Redesigning a minibinder for universal stress protein UspA

The target was universal stress protein UspA from a Clostridiales bacterium: MGKSHNVLICVTRQRSCERLIRVGYERSKLSGGKPYVIHVAPIGENFLGNPKEGEALDYLFDISKQVGAEMTVLRSDEVVEVLSSFSEKHGIGIMVLGEPPKSQHKSNIIERLKRKLKDVEFIVVPA

The starting design was an 88-residue minibinder: MSKKRRRRKKLLRMMERRAERMKKLLKRKAKGANPEDVLEFNNLINMLDNFIEQFKEYVKKGKAIPKDFIQDFLFFMRRALKLVKSSQ

A model of the two together, with the target as the first chain:
Amino acid sequence: MGKSHNVLICVTRQRSCERLIRVGYERSKLSGGKPYVIHVAPIGENFLGNPKEGEALDYLFDISKQVGAEMTVLRSDEVVEVLSSFSEKHGIGIMVLGEPPKSQHKSNIIERLKRKLKDVEFIVVPA
Amino acid sequence: MSKKRRRRKKLLRMMERRAERMKKLLKRKAKGANPEDVLEFNNLINMLDNFIEQFKEYVKKGKAIPKDFIQDFLFFMRRALKLVKSSQ
């Protein structure tokens, strides 16, 4: 299994999970790499933006099982650092993320990730 | 060592022991499980490790472990127990 073929699927809201996971899973089939699902929730916020956090976590476990992806859930305000460290640890070569709303593009998380992870291909899925 | 710091270290050790016991159960059940279940057992093992590492960082810095991190840990412990029981 080549390091550059593994796919990291970065989910944020439950509504967009299906689309992101579909894109990432299909890409992992093409690359032959292992799929990973990660959700980094800001401290103090609900998992996947769902006030019923047990349902959100059960949903993530179910998706992991459906696509055969290792699943990781963390609370952190240091999203770039978490995703960068995870990517290096697991040899991620392809990162799938959702496009942030245009009103929030100034966070530049994707640009920060690209600077840190120059050998990683980024797939930004439209809202 | 302050009384607060001593309480935090005691809590951490208790959670570590509980997590280690659960991980042993999960690993035992995973040995005979089909691939889908092995993935779920491994996900739970990794999550428990992640929680313990985060708790260690809070205690190392002299900070209280946030209440919602403790609730997350307990949720994953309950899910792990349910899975271990249902896979018998």

The site combined a helix and a neighbouring strand of the target. The helix offered hydrophobic Leu57 and Phe61 among charged residues such as Glu53, Asp58 and Lys65. A loop at Gly68 and Ala69 led into the strand, where Glu70 to Arg75 presented both side chains and backbone groups.

The starting binder met this surface with its second and third helices. From helix 2, Leu39 lay against the loop, Leu44 touched target Phe61, and Asn43 and Gln54 hydrogen-bonded to the strand backbone. From helix 3, Phe75, Phe76 and Arg79 covered the target helix.

Each round applied one or more changes to the parent, meaning the best design up to that point. Nothing was measured experimentally, so all structures and binding outcomes here are computational predictions.

Round 1. Met47Ile gave a better predicted binder and became the parent. In binder helix 2, the methionine had rested on target Thr72 and Val73, both in the strand. Isoleucine instead touched Phe61 and Met71, spanning the target's helix and strand. A compact, branched hydrophobic side chain may have filled that junction better than a long, flexible one.

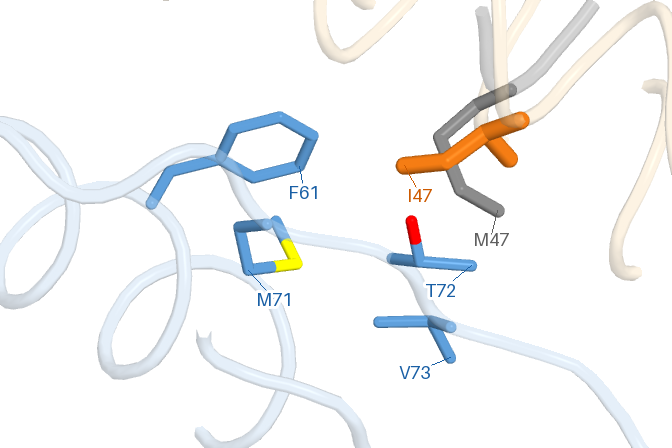
Met47Ile beside target Phe61, Met71, Thr72 and Val73, with the old side chain in gray, the new one in orange and target residues in blue. Here and below, any dashes link polar atoms that lie close in one sampled model; the text goes by what most predictions agree on, which may be fewer bonds.

Round 2. Glu40Asp/Ile70Gln came out about level with the parent in the prediction and was not kept. The shorter acid at binder position 40 preserved the salt bridge to target Lys65, while its packing moved from Phe61 to that lysine. Binder position 70 had no lasting target contact in either form. Elsewhere, binder Asp37 gained a salt bridge to Lys65, while Ile47 and Phe76 slipped off target Phe61, so gains and losses may have cancelled.

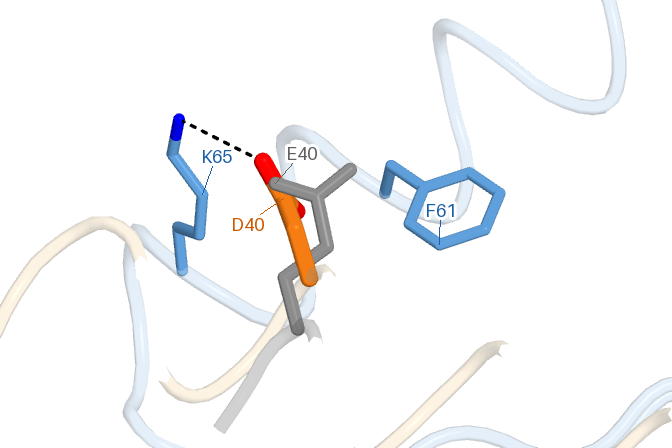
Glu40Asp with target Phe61 and Lys65.

Round 3. Leu44Arg/Phe75Tyr was a poorer predicted binder and was dropped. Both new side chains kept the old partners: target Phe61 for binder position 44, and Gly54 and Leu57 for position 75. Despite some gains elsewhere, binder Glu40 and Arg79 lost contact with Phe61, and Asn43 lost its hydrogen bond to target Ser64. Adding polar groups to a hydrophobic patch may have been costly, though the effects of the two changes could not be separated.

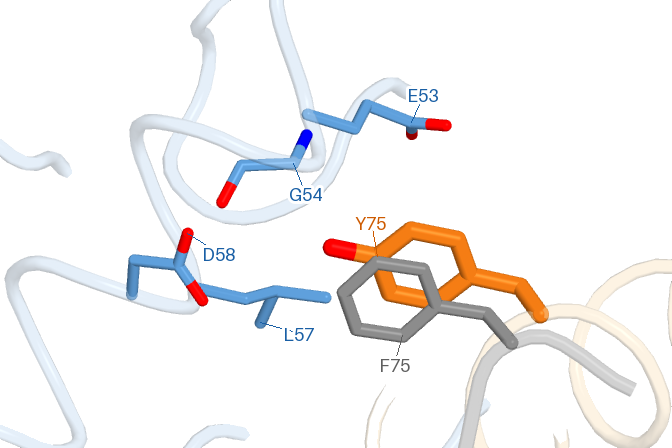
Phe75Tyr with target Glu53, Gly54, Leu57 and Asp58.

Round 4. Ala30Lys/Tyr58Met made little difference to the prediction, and the parent stayed. Binder position 30, in helix 1, did not engage the target before or after. Binder Tyr58 had only grazed target Ile43, and methionine made no consistent contact, so there was probably little to lose. The salt bridge from binder Asp37 to target Lys65 appeared again, without evident benefit.

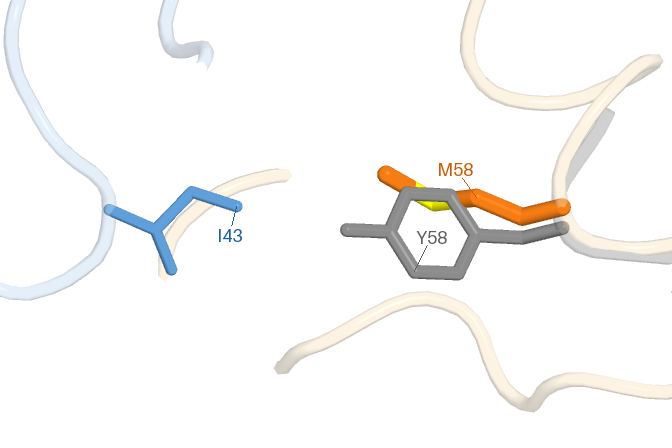
Tyr58Met with target Ile43.

Round 5. With Ile47Pro, the design came out far behind in the prediction and was discarded. Proline gave up the packing against target Phe61 and Met71 and merely brushed Val73. Binder Asn43 also lost its hydrogen bond to target Ser64. Proline lacks the backbone NH that a helix uses for hydrogen bonding, so it probably strained helix 2 as well as removing a useful hydrophobic contact.

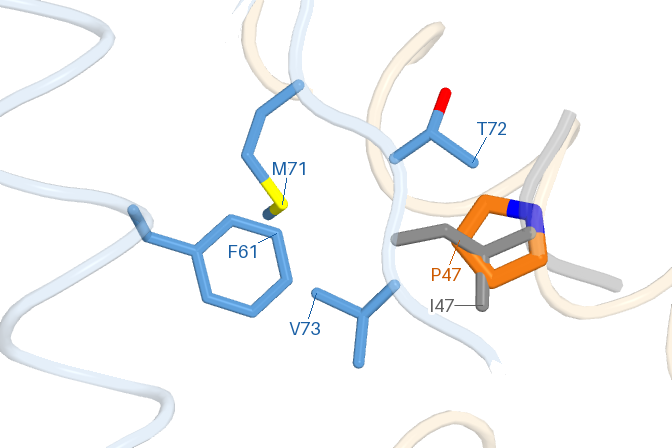
Ile47Pro with target Phe61, Met71, Thr72 and Val73.

Round 6. Asn46Ser/Asn50Tyr came out ahead in the prediction, and both changes were carried forward. Binder Asn50 had scarcely reached target Thr72. Tyrosine settled against target Phe47, Leu57, Val73 and Leu74 and hydrogen-bonded to Glu53 and Arg75, a natural fit for a ring with a polar tip. Binder position 46 traded a hydrogen bond to target Glu70 for one to the Met71 backbone. The whole binder also shifted: its Phe51 reached target Leu57, and its Asn43 left Ser64 for Phe61 and the Ala69 backbone, while its Gln54 released the Arg75 backbone. Tyrosine looked the likelier contributor, but neither change was tested alone.

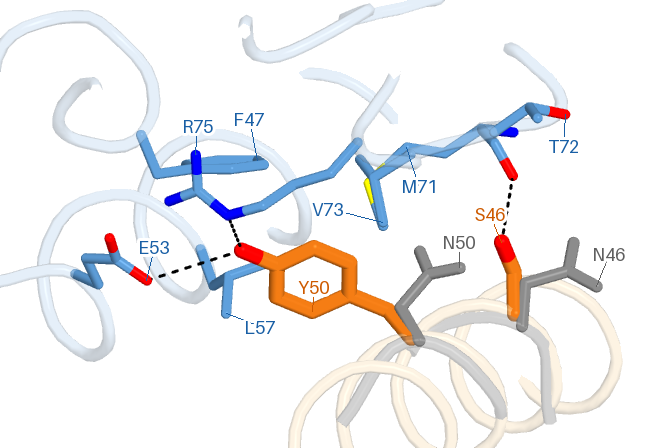
Asn46Ser/Asn50Tyr, with the old binder laid onto the new pose, near target Phe47, Glu53, Leu57, Met71, Val73 and Arg75.

Round 7. Asn43Arg was neither a better nor a poorer predicted binder, so asparagine stayed. Arginine kept the hydrogen bond to the target's Ala69 backbone and extended its packing to Ser64 and Lys65. However, both it and binder Ser46 lost their hydrogen bonds to the target's Met71 backbone. The wider reach may have just paid for those losses.

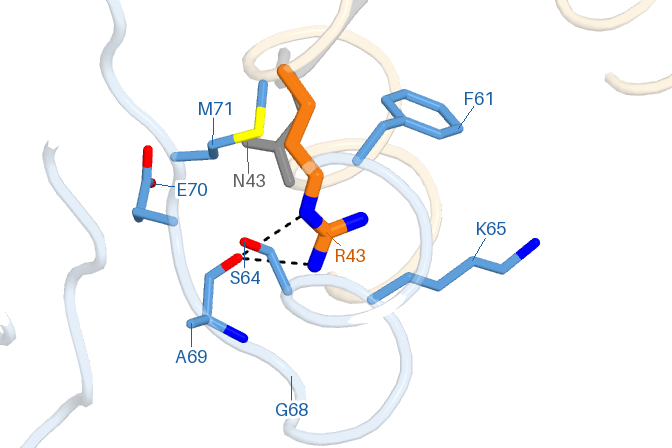
Asn43Arg with target Phe61, Ser64, Lys65, Ala69 and Met71.

Round 8. Ile47Arg/Tyr50Phe produced a far poorer predicted binder and was rejected. The binder could not be placed reliably on the target, leaving no new contacts to interpret. Judging from the parent, arginine would have pushed a charge against target Phe61 and Met71, while phenylalanine lacked the hydroxyl for bonding to Glu53 and Arg75. Either change, or both, could have been responsible.

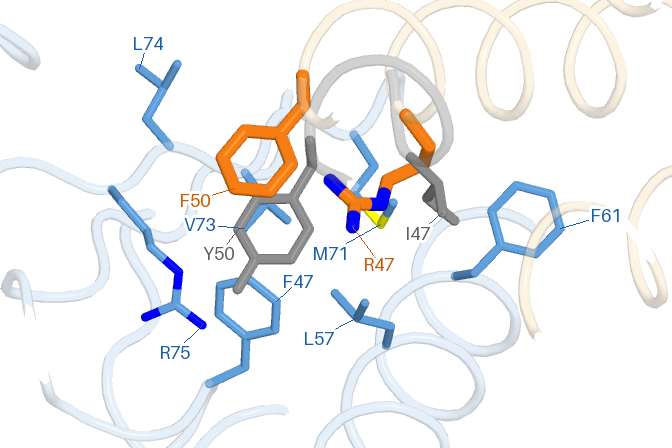
Ile47Arg/Tyr50Phe with target Phe47, Leu57, Phe61, Met71, Val73, Leu74 and Arg75.

Round 9. Arg18Glu left the prediction essentially unchanged and was not adopted. This position in binder helix 1 had no persistent contact with the target as either a base or an acid, which probably explained why even a charge reversal mattered so little.

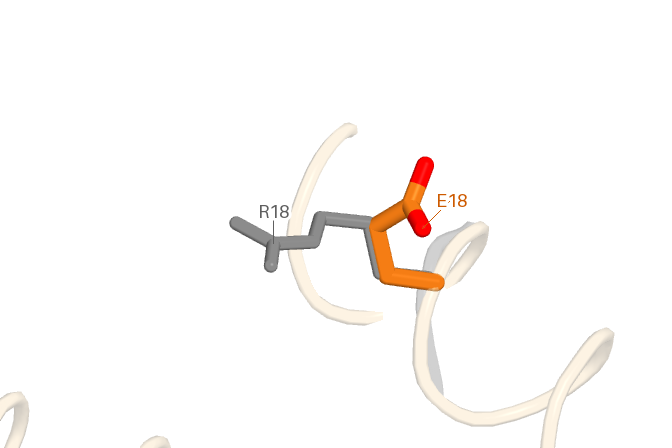
Arg18Glu, with no target residue near enough to be drawn.

Round 10. Asn42Lys finished roughly even in the prediction, leaving the parent in place. The asparagine, although on binder helix 2, had not engaged the target. Lysine brought a positive charge near target Lys34, but any repulsion seemed small, perhaps because such flexible side chains can turn away from each other.

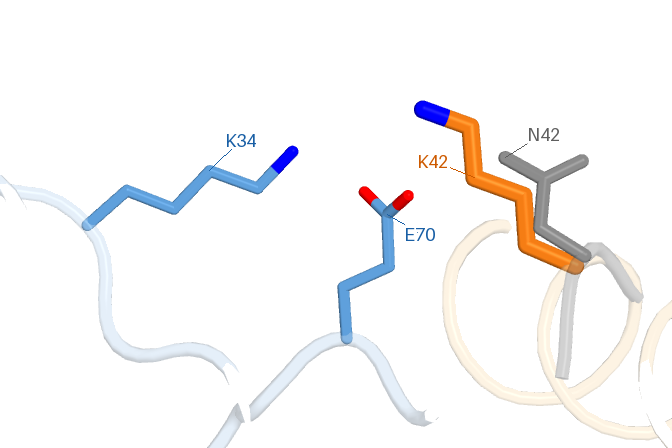
Asn42Lys with target Lys34 and Glu70.

Round 11. Leu39Val/Leu44Ile was a comparable predicted binder and was not retained. Binder Leu39 had covered target Gly68, Ala69 and Glu70, whereas the smaller valine reached only Gly68. Isoleucine at binder position 44 stayed against target Phe61. Both positions appeared to tolerate a modest change in hydrophobic shape.

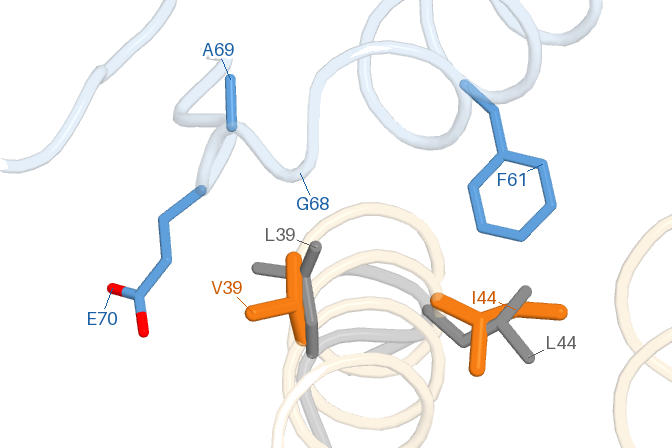
Leu39Val/Leu44Ile with target Phe61, Gly68, Ala69 and Glu70.

Round 12. Glu40Tyr fell behind the parent in the prediction and was set aside. Tyrosine lay against target Phe61 and Lys65, as the glutamate had, but could not form the salt bridge to Lys65. Since the packing partners were the same, the result suggested that negative charge was what mattered at binder position 40.

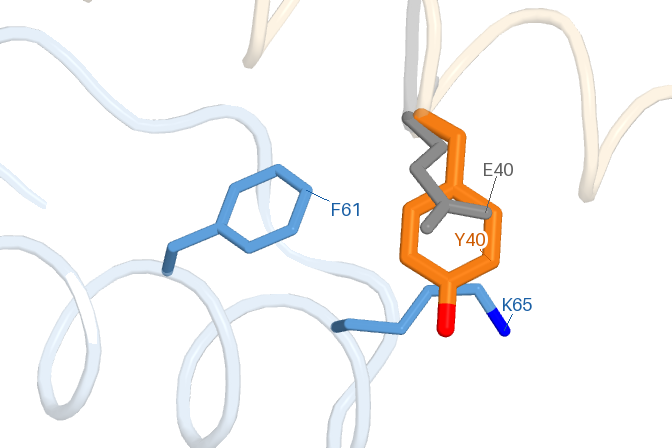
Glu40Tyr with target Phe61 and Lys65.

Round 13. Asn43Gln made a far poorer predicted binder, and the parent stood. Longer by one methylene, glutamine still bonded to the target's Ala69 backbone and touched Phe61, but it left Glu70 and Met71 for Lys65 and lost the Met71 backbone hydrogen bond. Binder Leu39 also came away from target Ala69. Asparagine's length seemed well matched to the strand. Still, arginine had lost the same hydrogen bond without penalty, so that bond could not be the whole explanation. One possible difference was that arginine had stayed packed against Met71.

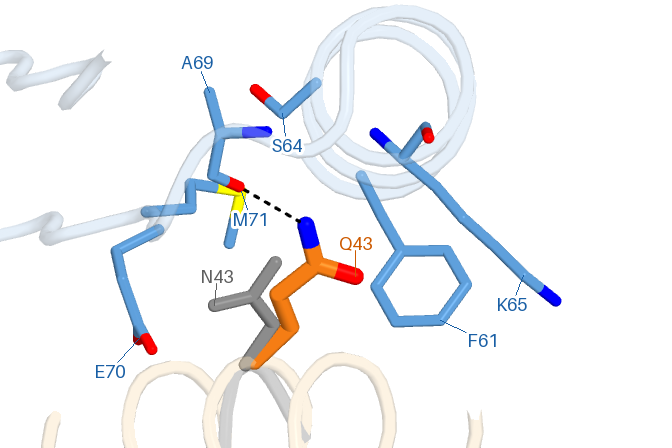
Asn43Gln with target Phe61, Lys65, Ala69, Glu70 and Met71.

Round 14. The prediction put Glu40Asp/Gln54Trp behind the parent, and the pair was dropped. Aspartate preserved the contacts with target Phe61 and Lys65, including the salt bridge. Tryptophan still leaned on target Arg75 but lacked glutamine's hydrogen bond to it, and binder Tyr50 lost touch with target Leu74. These losses pointed toward the bulky ring as the cause, although it was not tested alone.

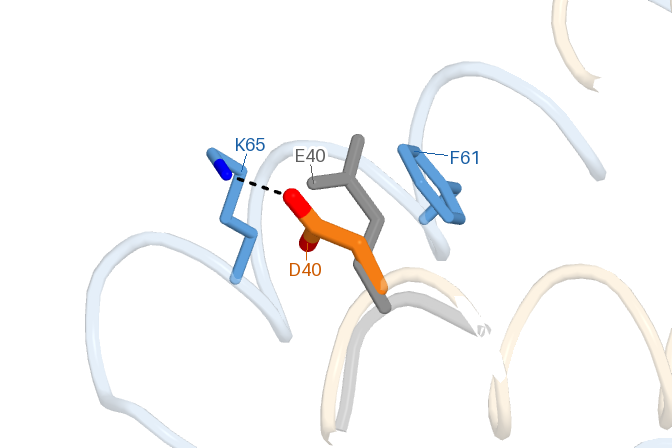
Glu40Asp beside target Phe61 and Lys65.

Round 15. Phe51Val/Phe76Tyr was a poorer predicted binder and went no further. Binder Phe51 had rested on target Leu57, which valine no longer reached. Tyrosine at binder position 76 kept Leu57 and exchanged target Asp58 for Phe61 and Val73. The binder shifted, gaining contacts at target Ile43, Gly44 and Ser64, while its Asn43 and Ser46 lost hydrogen bonds to the Ala69 and Met71 backbones, respectively. Either change may have unsettled helix 2.

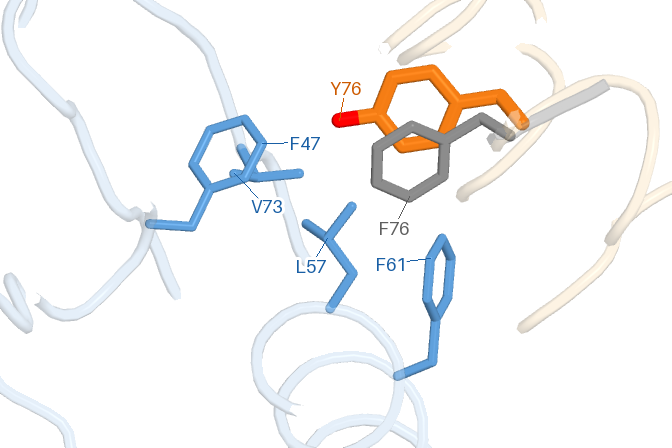
Phe76Tyr, with the old binder laid onto the new pose, near target Phe47, Leu57, Phe61 and Val73.

Round 16. Glu40Asp/Phe75Arg came out ahead in the prediction, and both changes were kept. In binder helix 3, Phe75 had been lying against target Asp58, a poor chemical match for a hydrophobic ring. Arginine formed a salt bridge there, while binder Asp40 maintained the one to target Lys65. Binder Ile47 also reached target Leu57, though the hydrogen bonds from Ser46 to target Met71 and from Tyr50 to target Glu53 disappeared. The new charge pair was a plausible source of the gain, but neither change was isolated.

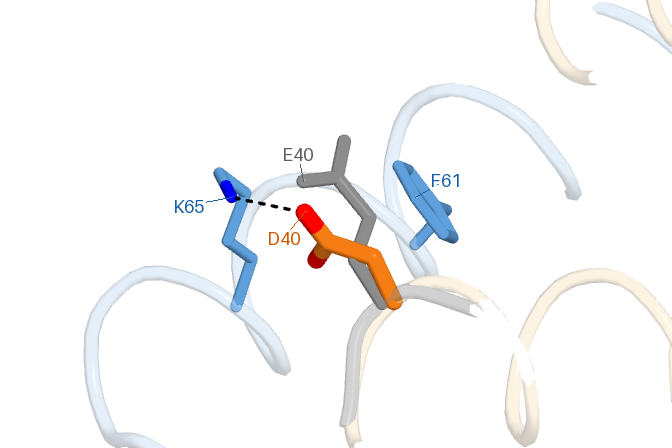
Glu40Asp next to target Phe61 and Lys65.

The best design overall came from round 16 and carried Glu40Asp/Asn46Ser/Met47Ile/Asn50Tyr/Phe75Arg. It was a far better predicted binder than the starting design, with a confidently modelled interface.

Its sequence was: MSKKRRRRKKLLRMMERRAERMKKLLKRKAKGANPEDVLDFNNLISILDYFIEQFKEYVKKGKAIPKDFIQDFLRFMRRALKLVKSSQ

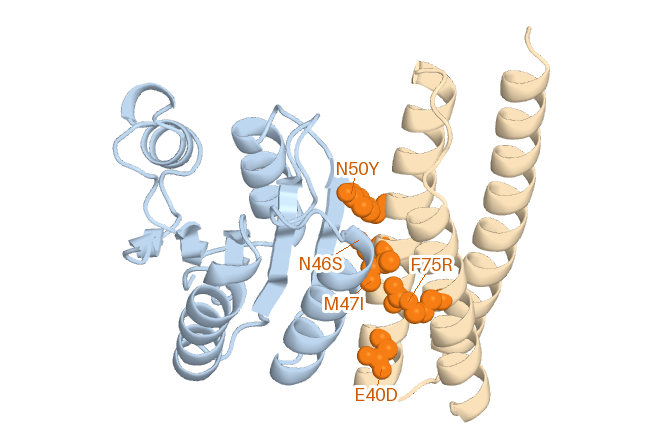
The final complex, with the target in pale blue, the binder in pale orange and the side chains that differ from the start as orange spheres.

For this target, the predictions favored a hydrophobic centre built mainly on binder helix 2. Isoleucine at position 47 fitted against target Leu57, Phe61 and Met71, and tyrosine at 50 combined broad packing with a hydrogen bond to target Arg75. Aliphatic residues at binder positions 39 and 44 and phenylalanines at 51 and 76 completed that surface. Along the target's loop and strand, the favored design used neutral polar side chains: asparagine at 43 for the Ala69 and Met71 backbones, serine at 46 for the Val73 backbone, and glutamine at 54 for Arg75.

Around that centre, the predictions favored complementary charges, with an acid at binder position 40 facing target Lys65, arginine at 75 facing Asp58, and arginine at 79 facing Asp58 and Asp62. They argued strongly against proline at binder position 47 and glutamine at 43, and against trading the acid at 40 for tyrosine. Paired changes also cast doubt on arginine at 44 or 47, a small residue at 51 and tryptophan at 54, while changes away from the interface offered no predicted gain.